The binder covered a largely helical surface of an FlhC family transcriptional regulator from Limnobacter, bordered by short strands and loops. Nonpolar side chains made up much of this surface, with polar and charged groups scattered among them.

Target sequence: MGTALKKSVLDDAQAVQKAAQLIALGARLQVIQSEFPQLSRDRCLSIYKEVKGEAPQKGPLPFSTEWFLFRAPNAHASLFMSIYNTVECDNPQLGKTDVLIAAYTLYLQTVQAIDNPPILSMTRAWSLFRHVASGVLRTITCHQCQGNFVVDPYDVAGQFQCALCDIQSRPGPKICFDNKHYQRYLTEEESEV

Starting binder, a helical miniprotein of 84 residues: MSLLFKVIKKAVKKALKKADKNKDGKVSTVEIAKILKAVFGKYEDEISKADDYSLEDKILAYLVQFLRKFGKSAAKLLKRIYKR

This is the structural model for those sequences.
Amino acid sequence: MGTALKKSVLDDAQAVQKAAQLIALGARLQVIQSEFPQLSRDRCLSIYKEVKGEAPQKGPLPFSTEWFLFRAPNAHASLFMSIYNTVECDNPQLGKTDVLIAAYTLYLQTVQAIDNPPILSMTRAWSLFRHVASGVLRTITCHQCQGNFVVDPYDVAGQFQCALCDIQSRPGPKICFDNKHYQRYLTEEESEV
Amino acid sequence: MSLLFKVIKKAVKKALKKADKNKDGKVSTVEIAKILKAVFGKYEDEISKADDYSLEDKILAYLVQFLRKFGKSAAKLLKRIYKR
């Protein structure tokens, strides 16, 4: 027995609207296909072209979990997951996709308010959420600052001090947001076509 | 912890208390971010002498810390997202 056998015009219209929102936020086509399996591939493509005015980028998504563990990406990943948890907790009636859209919108507004570039793309925020949901990455509460941060579960034993506490506790390895070294790790991986 | 960051933390907590109009101990995520930027901007010269971390990195670190205890989402923001 299929789980989504009944079709509703209103449910389909809502899925189209949410898909368009994700695309406007910068999501890759594969994100839309994953979040809205009730929409055909052709329909997802049509929505994408209407919103972006161009064909979707080809190639695999950036699936690396290691990227989220570099200091600057880790800080943004931890911020996003903190916002996601706040939205989810305050709005238990919302589905996962609704929470994701709201959390990413709030993340963009939040980093704009502190003049920080949004290095976490919509696709990477979606990928981060899936890695945490699957247990490939984990969020834990830091004992020092009580903040939630993203960690590698295989490296937990010696990694109880988050990168954010290093900044607050004492001088240590620098988090350099505009450092050229980190610029190469801030962009999404792209396949040459 | 330096005395500078103890002063900054006190200033942030004071501003959060003023921003907490409902007195529920919670402030919106964006408002916390604005408060942190305003307070850290006030001490920008002292902060830049303390180490090489950017002001934005420090604001971000404190934002993640403060969201857990003081953060809430705005219901009106969610309604605007899905209205249009």

Every structure, and every effect of a sequence change, was computed rather than measured. Each candidate was made from the working design, the best sequence up to that point, and compared with it.

The first candidate, Ala61→Met, was predicted to perform worse against the target than the starting design. Both side chains, on the binder's third helix, rested against target Leu164. With methionine, however, the binder shifted, and its Ser73 lost contact with target Val87 and Asp90. The longer side chain may have been accommodated at the expense of those distant contacts.

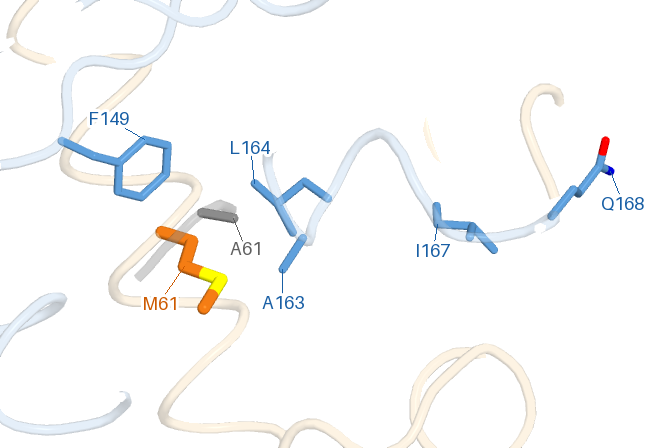
Ala61→Met near target Phe149 and Leu164, with the old side chain gray, the new one orange and target residues blue. The close-ups each come from a single predicted structure, whose polar contacts are dashed; the discussion ignores those that don't recur across predictions.

Next came Tyr53→Gln, Leu63→Ile, Arg68→Leu and Leu78→Phe, and predicted binding fell sharply. No reliable bound arrangement emerged. All four original residues had touched the target, including Arg68, whose hydrogen bond to the backbone of target Gln146 was beyond a leucine side chain. The loss could not be assigned to any one replacement.

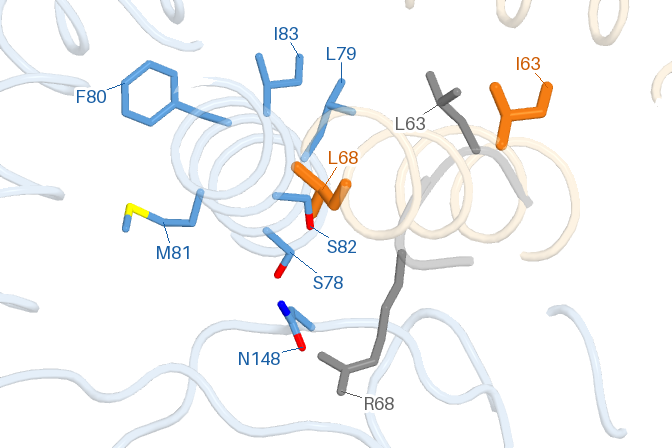
Arg68→Leu and Leu63→Ile, overlaid on the earlier pose, near target Leu79, Ser82 and Asn148.

The predicted effect of Tyr53→Gly alone was much weaker binding. From a binder loop, the tyrosine had lain against target Ile167 and Lys174; with glycine, the binder's position became uncertain. Glycine removes the ring and loosens the backbone, and either change could have undermined this end of the interface.

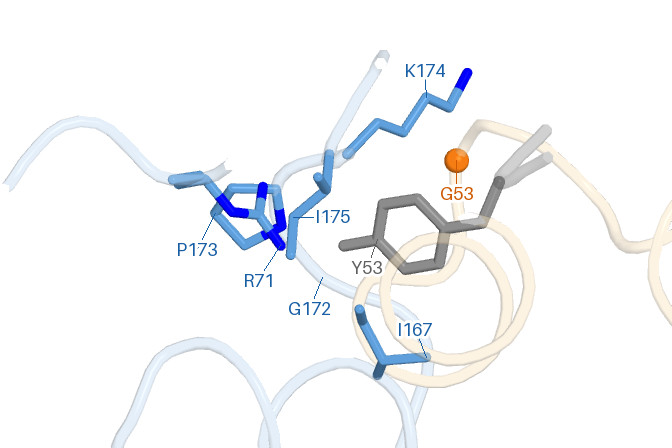
Tyr53→Gly, overlaid on the earlier pose, near target Ile167 and Lys174.

Asp57→Tyr yielded a binder expected to grip the target far less firmly. The aspartate, on the third helix, had only grazed target Ile167 and the stretch from Ile175 to Phe177, yet the candidate had no dependable placement. Those light contacts did not explain so large a loss, though the ring may have been too bulky or the negative charge useful.

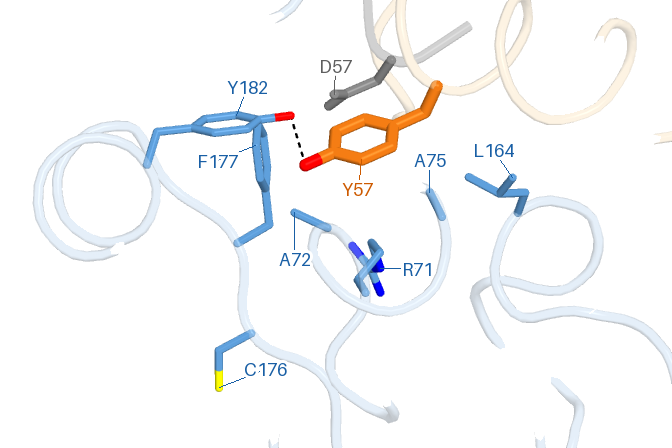
Asp57→Tyr near target Arg71, Cys176 and Phe177.

Introducing Met1→Gln, Asp57→Ile, Leu63→Glu and Leu78→Ile greatly decreased predicted affinity. The complex could not be modelled with confidence. Met1 had made no lasting contact, whereas Leu63 had fitted against target Leu79 and Thr110. Burying a carboxylate there would be costly, making Glu63 a plausible but unproven cause.

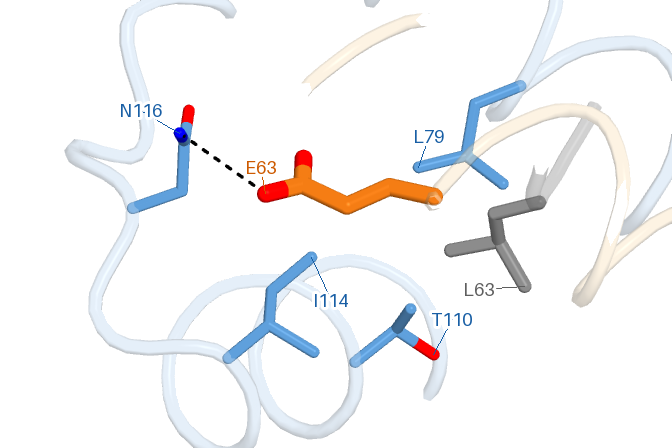
Leu63→Glu near target Leu79, Thr110 and Ile114.

The candidate with Tyr53→Phe, Ala61→Asp, Tyr62→His and Leu78→Lys performed far worse in the prediction. It found no convincing position on the target. Charges had replaced the nonpolar groups facing target Leu164 and Ala102, which might have been enough; the result said little about the missing hydroxyl at binder position 53.

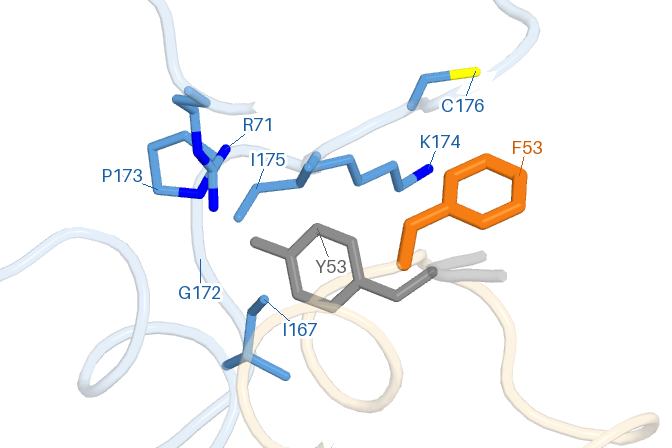
Tyr53→Phe, overlaid on the earlier pose, near target Arg71, Ile167 and Lys174.

With Tyr53→Asn, Ser73→Phe, Ile81→Asn and Tyr82→His, computed binding was far down. Again the binding geometry was unresolved. Ser73 had hydrogen-bonded to target Asp90 and Asn91, while on the fourth helix Ile81 had met target Ala102 and Thr105, and Tyr82 had bonded to Asp98. Polar and nonpolar contacts were thus altered together, and their effects could not be separated.

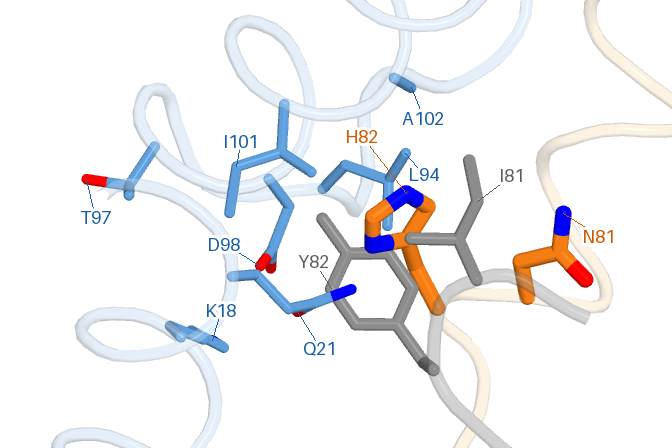
Tyr82→His and Ile81→Asn near target Gln21, Asp98 and Ala102.

The predicted effect of Leu67→Val was stronger binding. On the third helix, leucine had merely brushed target Leu79, Ser82 and Ile83, whereas the shorter valine nestled against Ser82 and Ile83. Elsewhere, binder Thr29 gained a hydrogen bond to target Thr110, Arg68 reached Asn148 and Leu77 reached Thr105, although Leu78 left Ala102. A smaller side chain apparently let the surfaces fit together better. This candidate became the working design.

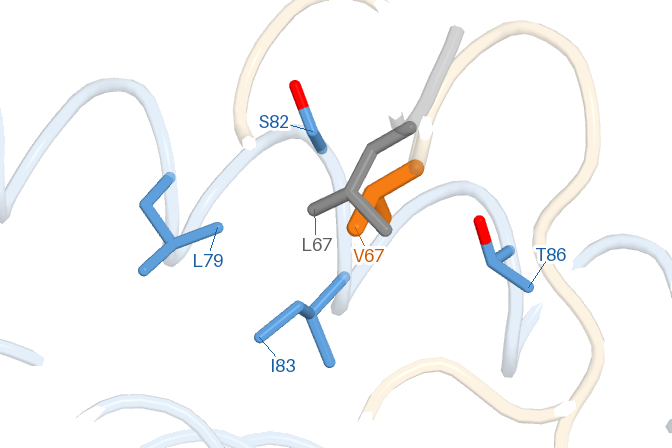
Leu67→Val near target Leu79, Ser82 and Ile83.

Asp57→Gly, Ile59→Val, Arg68→Met and Leu78→Glu yielded a binder predicted to hold the target much less firmly. No trustworthy complex was obtained. In the working design, Asp57 had hydrogen-bonded to the backbone of target Ile175, and Arg68 to Asn148 and the backbone of Gln146. Glycine and methionine could not reproduce those bonds, and valine shortened the side chain facing target Ile114, so several causes were possible.

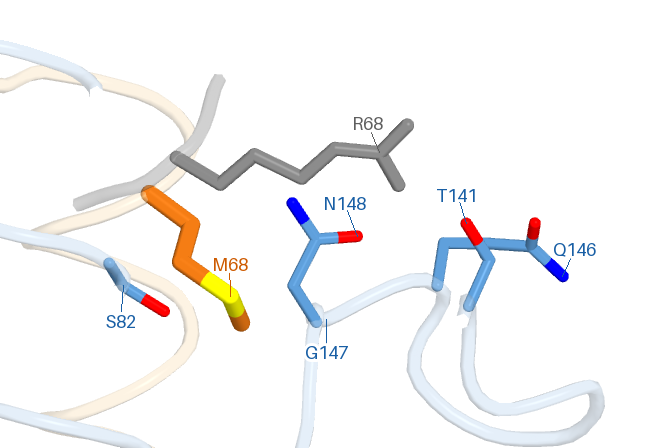
Arg68→Met near target Thr141, Gln146 and Asn148.

Introducing Ala50→Glu left predicted affinity about unchanged. Neither residue, on the binder's second helix, made sustained contact with the target, which probably explained why a new charge was tolerated. The replacement was not kept at this point.

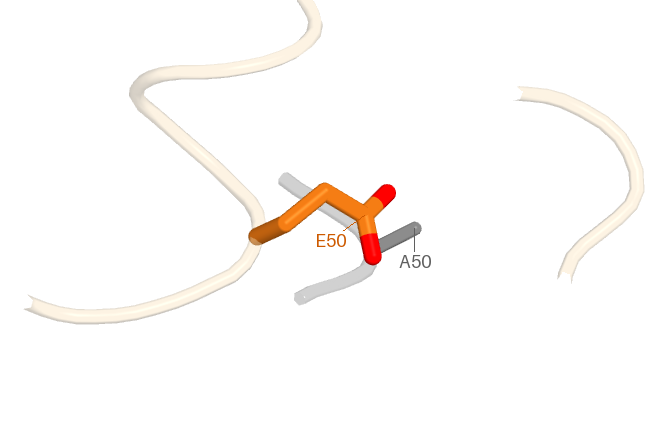
Ala50→Glu, with no target residue close enough to be drawn.

A candidate carrying Leu63→Ile, Arg68→Lys, Ile81→Thr and Lys83→Ile was predicted to perform far worse than the working design. Ile63 kept target Thr110 and met Ile114 but lost Leu79. Lys68 preserved arginine's charge without its hydrogen bonds, Thr81 lost hold of target Gln21 and Ala102, and position 83 stayed clear of the target. The binder shifted, also losing the Thr29 hydrogen bond and the packing of Leu77. Seemingly conservative replacements had together disturbed much of the interface.

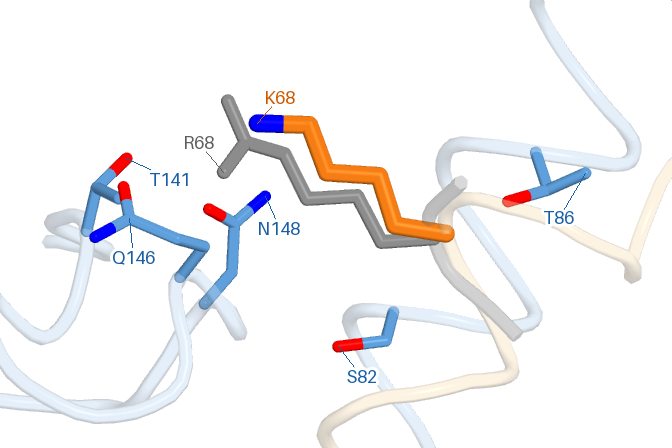
Arg68→Lys near target Thr141, Gln146 and Asn148.

With Tyr53→Thr, Val64→Ser, Arg68→Ser and Ile81→Tyr, predicted binding was down. Thr53 touched target Phe177 but lacked the tyrosine's packing around Arg71 and Ile167 and its hydrogen bonds to the nearby backbone. Ser64 traded packing against target Ser78, Leu79 and Phe149 for hydrogen bonds to Ser82 and the Asn148 backbone. Ser68 scarcely reached the target, and Tyr81 made no stable contact. The new polar bonds apparently did not repay the combined losses.

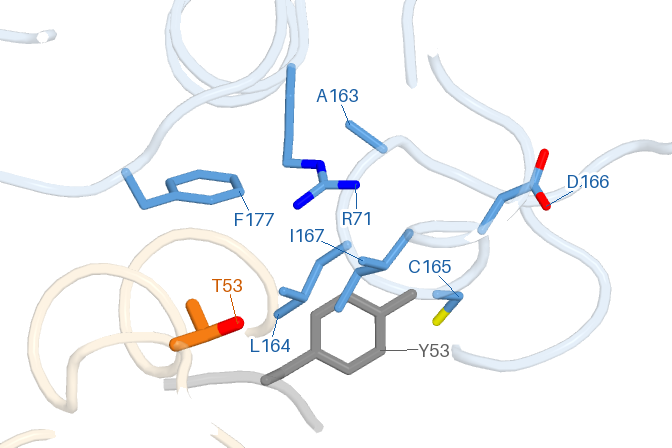
Tyr53→Thr near target Arg71, Ile167 and Phe177.

The computed effect of Glu56→Gln, Asp57→Tyr, Ala61→Val and Val64→Leu was far weaker binding. The binder could not be placed reliably. These third-helix positions had contacted target Ile175, Leu164 and the patch around Leu79 and Phe149. Added bulk may have crowded them, but Asp57→Tyr had already caused a large loss alone, so the other replacements could not be judged.

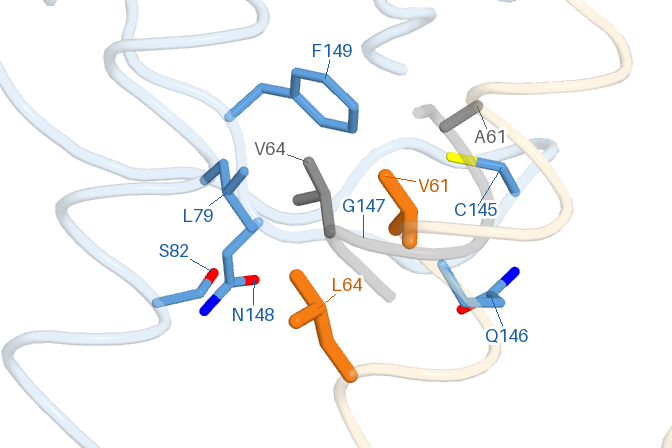
Val64→Leu and Ala61→Val, overlaid on the earlier pose, near target Leu79, Ser82 and Phe149.

Asp57→Glu yielded a binder expected to grip about as firmly as the working design. Glutamate kept the hydrogen bond to the backbone of target Ile175, lay against Lys174 and Ile175, and formed a salt bridge with Arg71. The additions brought no clear benefit, perhaps because ion pairs must compete with water and a longer side chain loses more freedom on binding. Aspartate was retained.

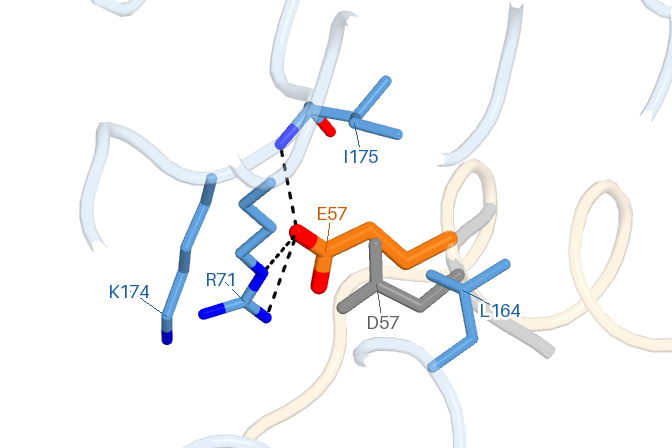
Asp57→Glu near target Arg71, Lys174 and Ile175.

Introducing Ala33→Val, Tyr53→Trp, Leu77→Gln and Ile81→Glu sharply decreased computed affinity. The prediction settled on no clear complex. Leu77 had covered target Thr105 and Leu106, and Ile81 had covered Ala102, so polar replacements were probably ill suited there. The larger residues at positions 33 and 53 may also have contributed.

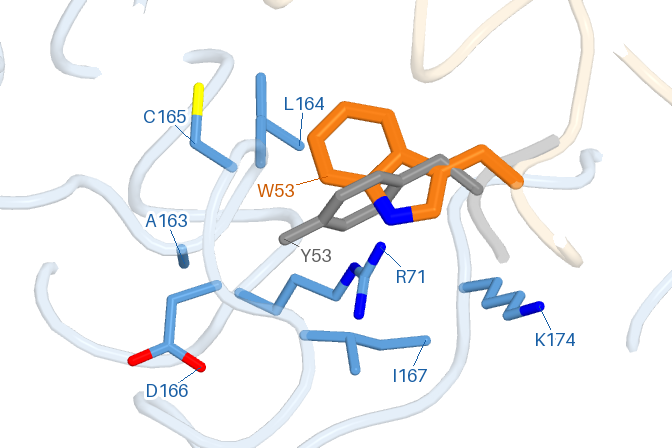
Tyr53→Trp, overlaid on the earlier pose, near target Arg71, Asp166 and Ile167.

The Leu63→Asn candidate was predicted to perform far worse against the target. Leucine's packing against target Leu79 and Thr110 gave way to an uncertain placement of the whole binder. Asparagine is of broadly similar size but polar and less favorable in a helix. This single replacement suggested that the position needed a hydrophobic side chain with leucine's reach.

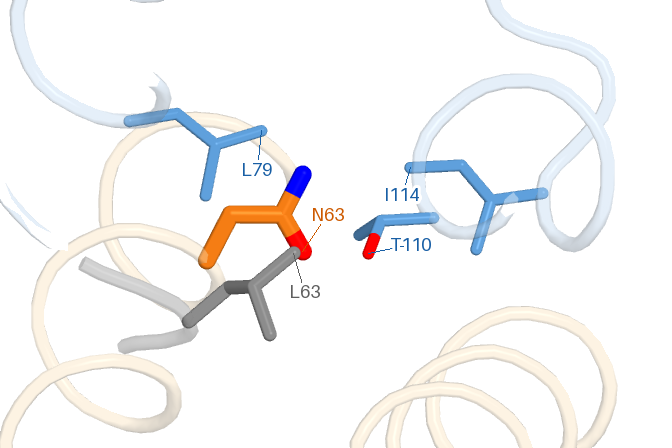
Leu63→Asn near target Leu79, Thr110 and Ile114.

With Ala50→Glu, Ala61→Met, Arg68→His and Tyr82→Val, predicted binding was up. Glu50 remained away from the target, while Met61 reached target Phe149 as well as Leu164. His68 rested on target Asn148 without arginine's hydrogen bonds, Val82 met target Leu94 where tyrosine had met Asp98, and binder Val67 gained contact with Leu79. Broader nonpolar packing may have outweighed the lost bonds, though no replacement could be credited alone. Met61 had lowered predicted binding in the starting design, so its effect may have depended on its neighbors. All four replacements were kept.

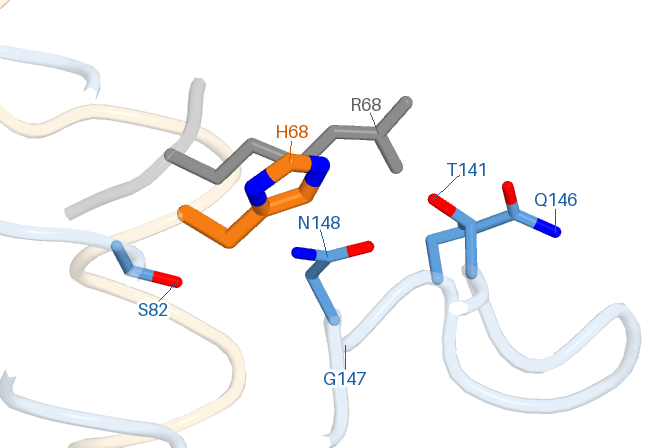
Arg68→His near target Thr141, Gln146 and Asn148.

That candidate was the best overall. It combined Leu67→Val with those four replacements, had a confidently modelled interface, and was predicted to bind far better than the starting design.

Final sequence: MSLLFKVIKKAVKKALKKADKNKDGKVSTVEIAKILKAVFGKYEDEISKEDDYSLEDKILMYLVQFVHKFGKSAAKLLKRIVKR

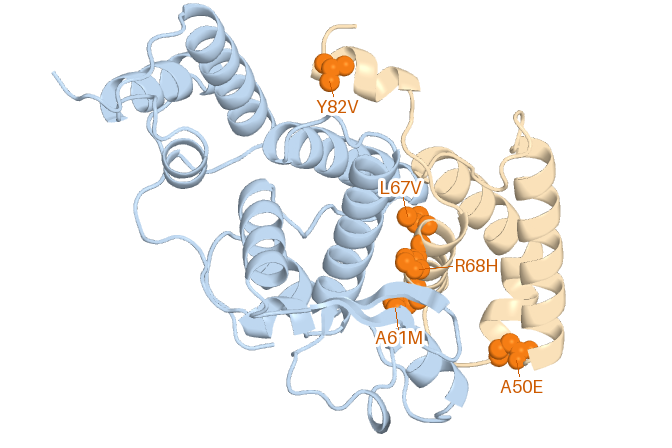
The final complex, with the target pale blue, the binder pale orange and the side chains that differ from the start as orange spheres.

For this target, the predictions favored a closely fitted, nonpolar face on the binder's third helix. Leu60, Leu63, Val64 and Val67 covered the target patch around Ala75, Leu79, Ile83 and Ile114, with Met61 against Phe149 and Leu164. The clearest preferences were for leucine over asparagine at position 63 and compact valine over leucine at 67. At one edge, the predictions favored tyrosine at 53, beside target Ile167, and an acidic residue of either length at 57.

Around this core, the best design kept Thr29 hydrogen-bonded to target Thr110, Lys37 paired with Asp115, and Ser73 bonded to Asp90 and Asn91. Its nonpolar Leu77, Leu78, Ile81 and Val82 covered target Leu106, Ala102, Ile101 and Leu94. These roles rested on modelled contacts and combined replacements, making them less certain. Position 68 did not require arginine, and position 50 tolerated a charge.

The predictions argued against glycine at 53, tyrosine at 57, a polar residue at 63 and, more tentatively, polar residues on the contact face of the fourth helix. Extra bulk or an added salt bridge did not by itself improve predicted binding; what the predictions favored were side chains that fitted their sites while preserving the rest of the interface.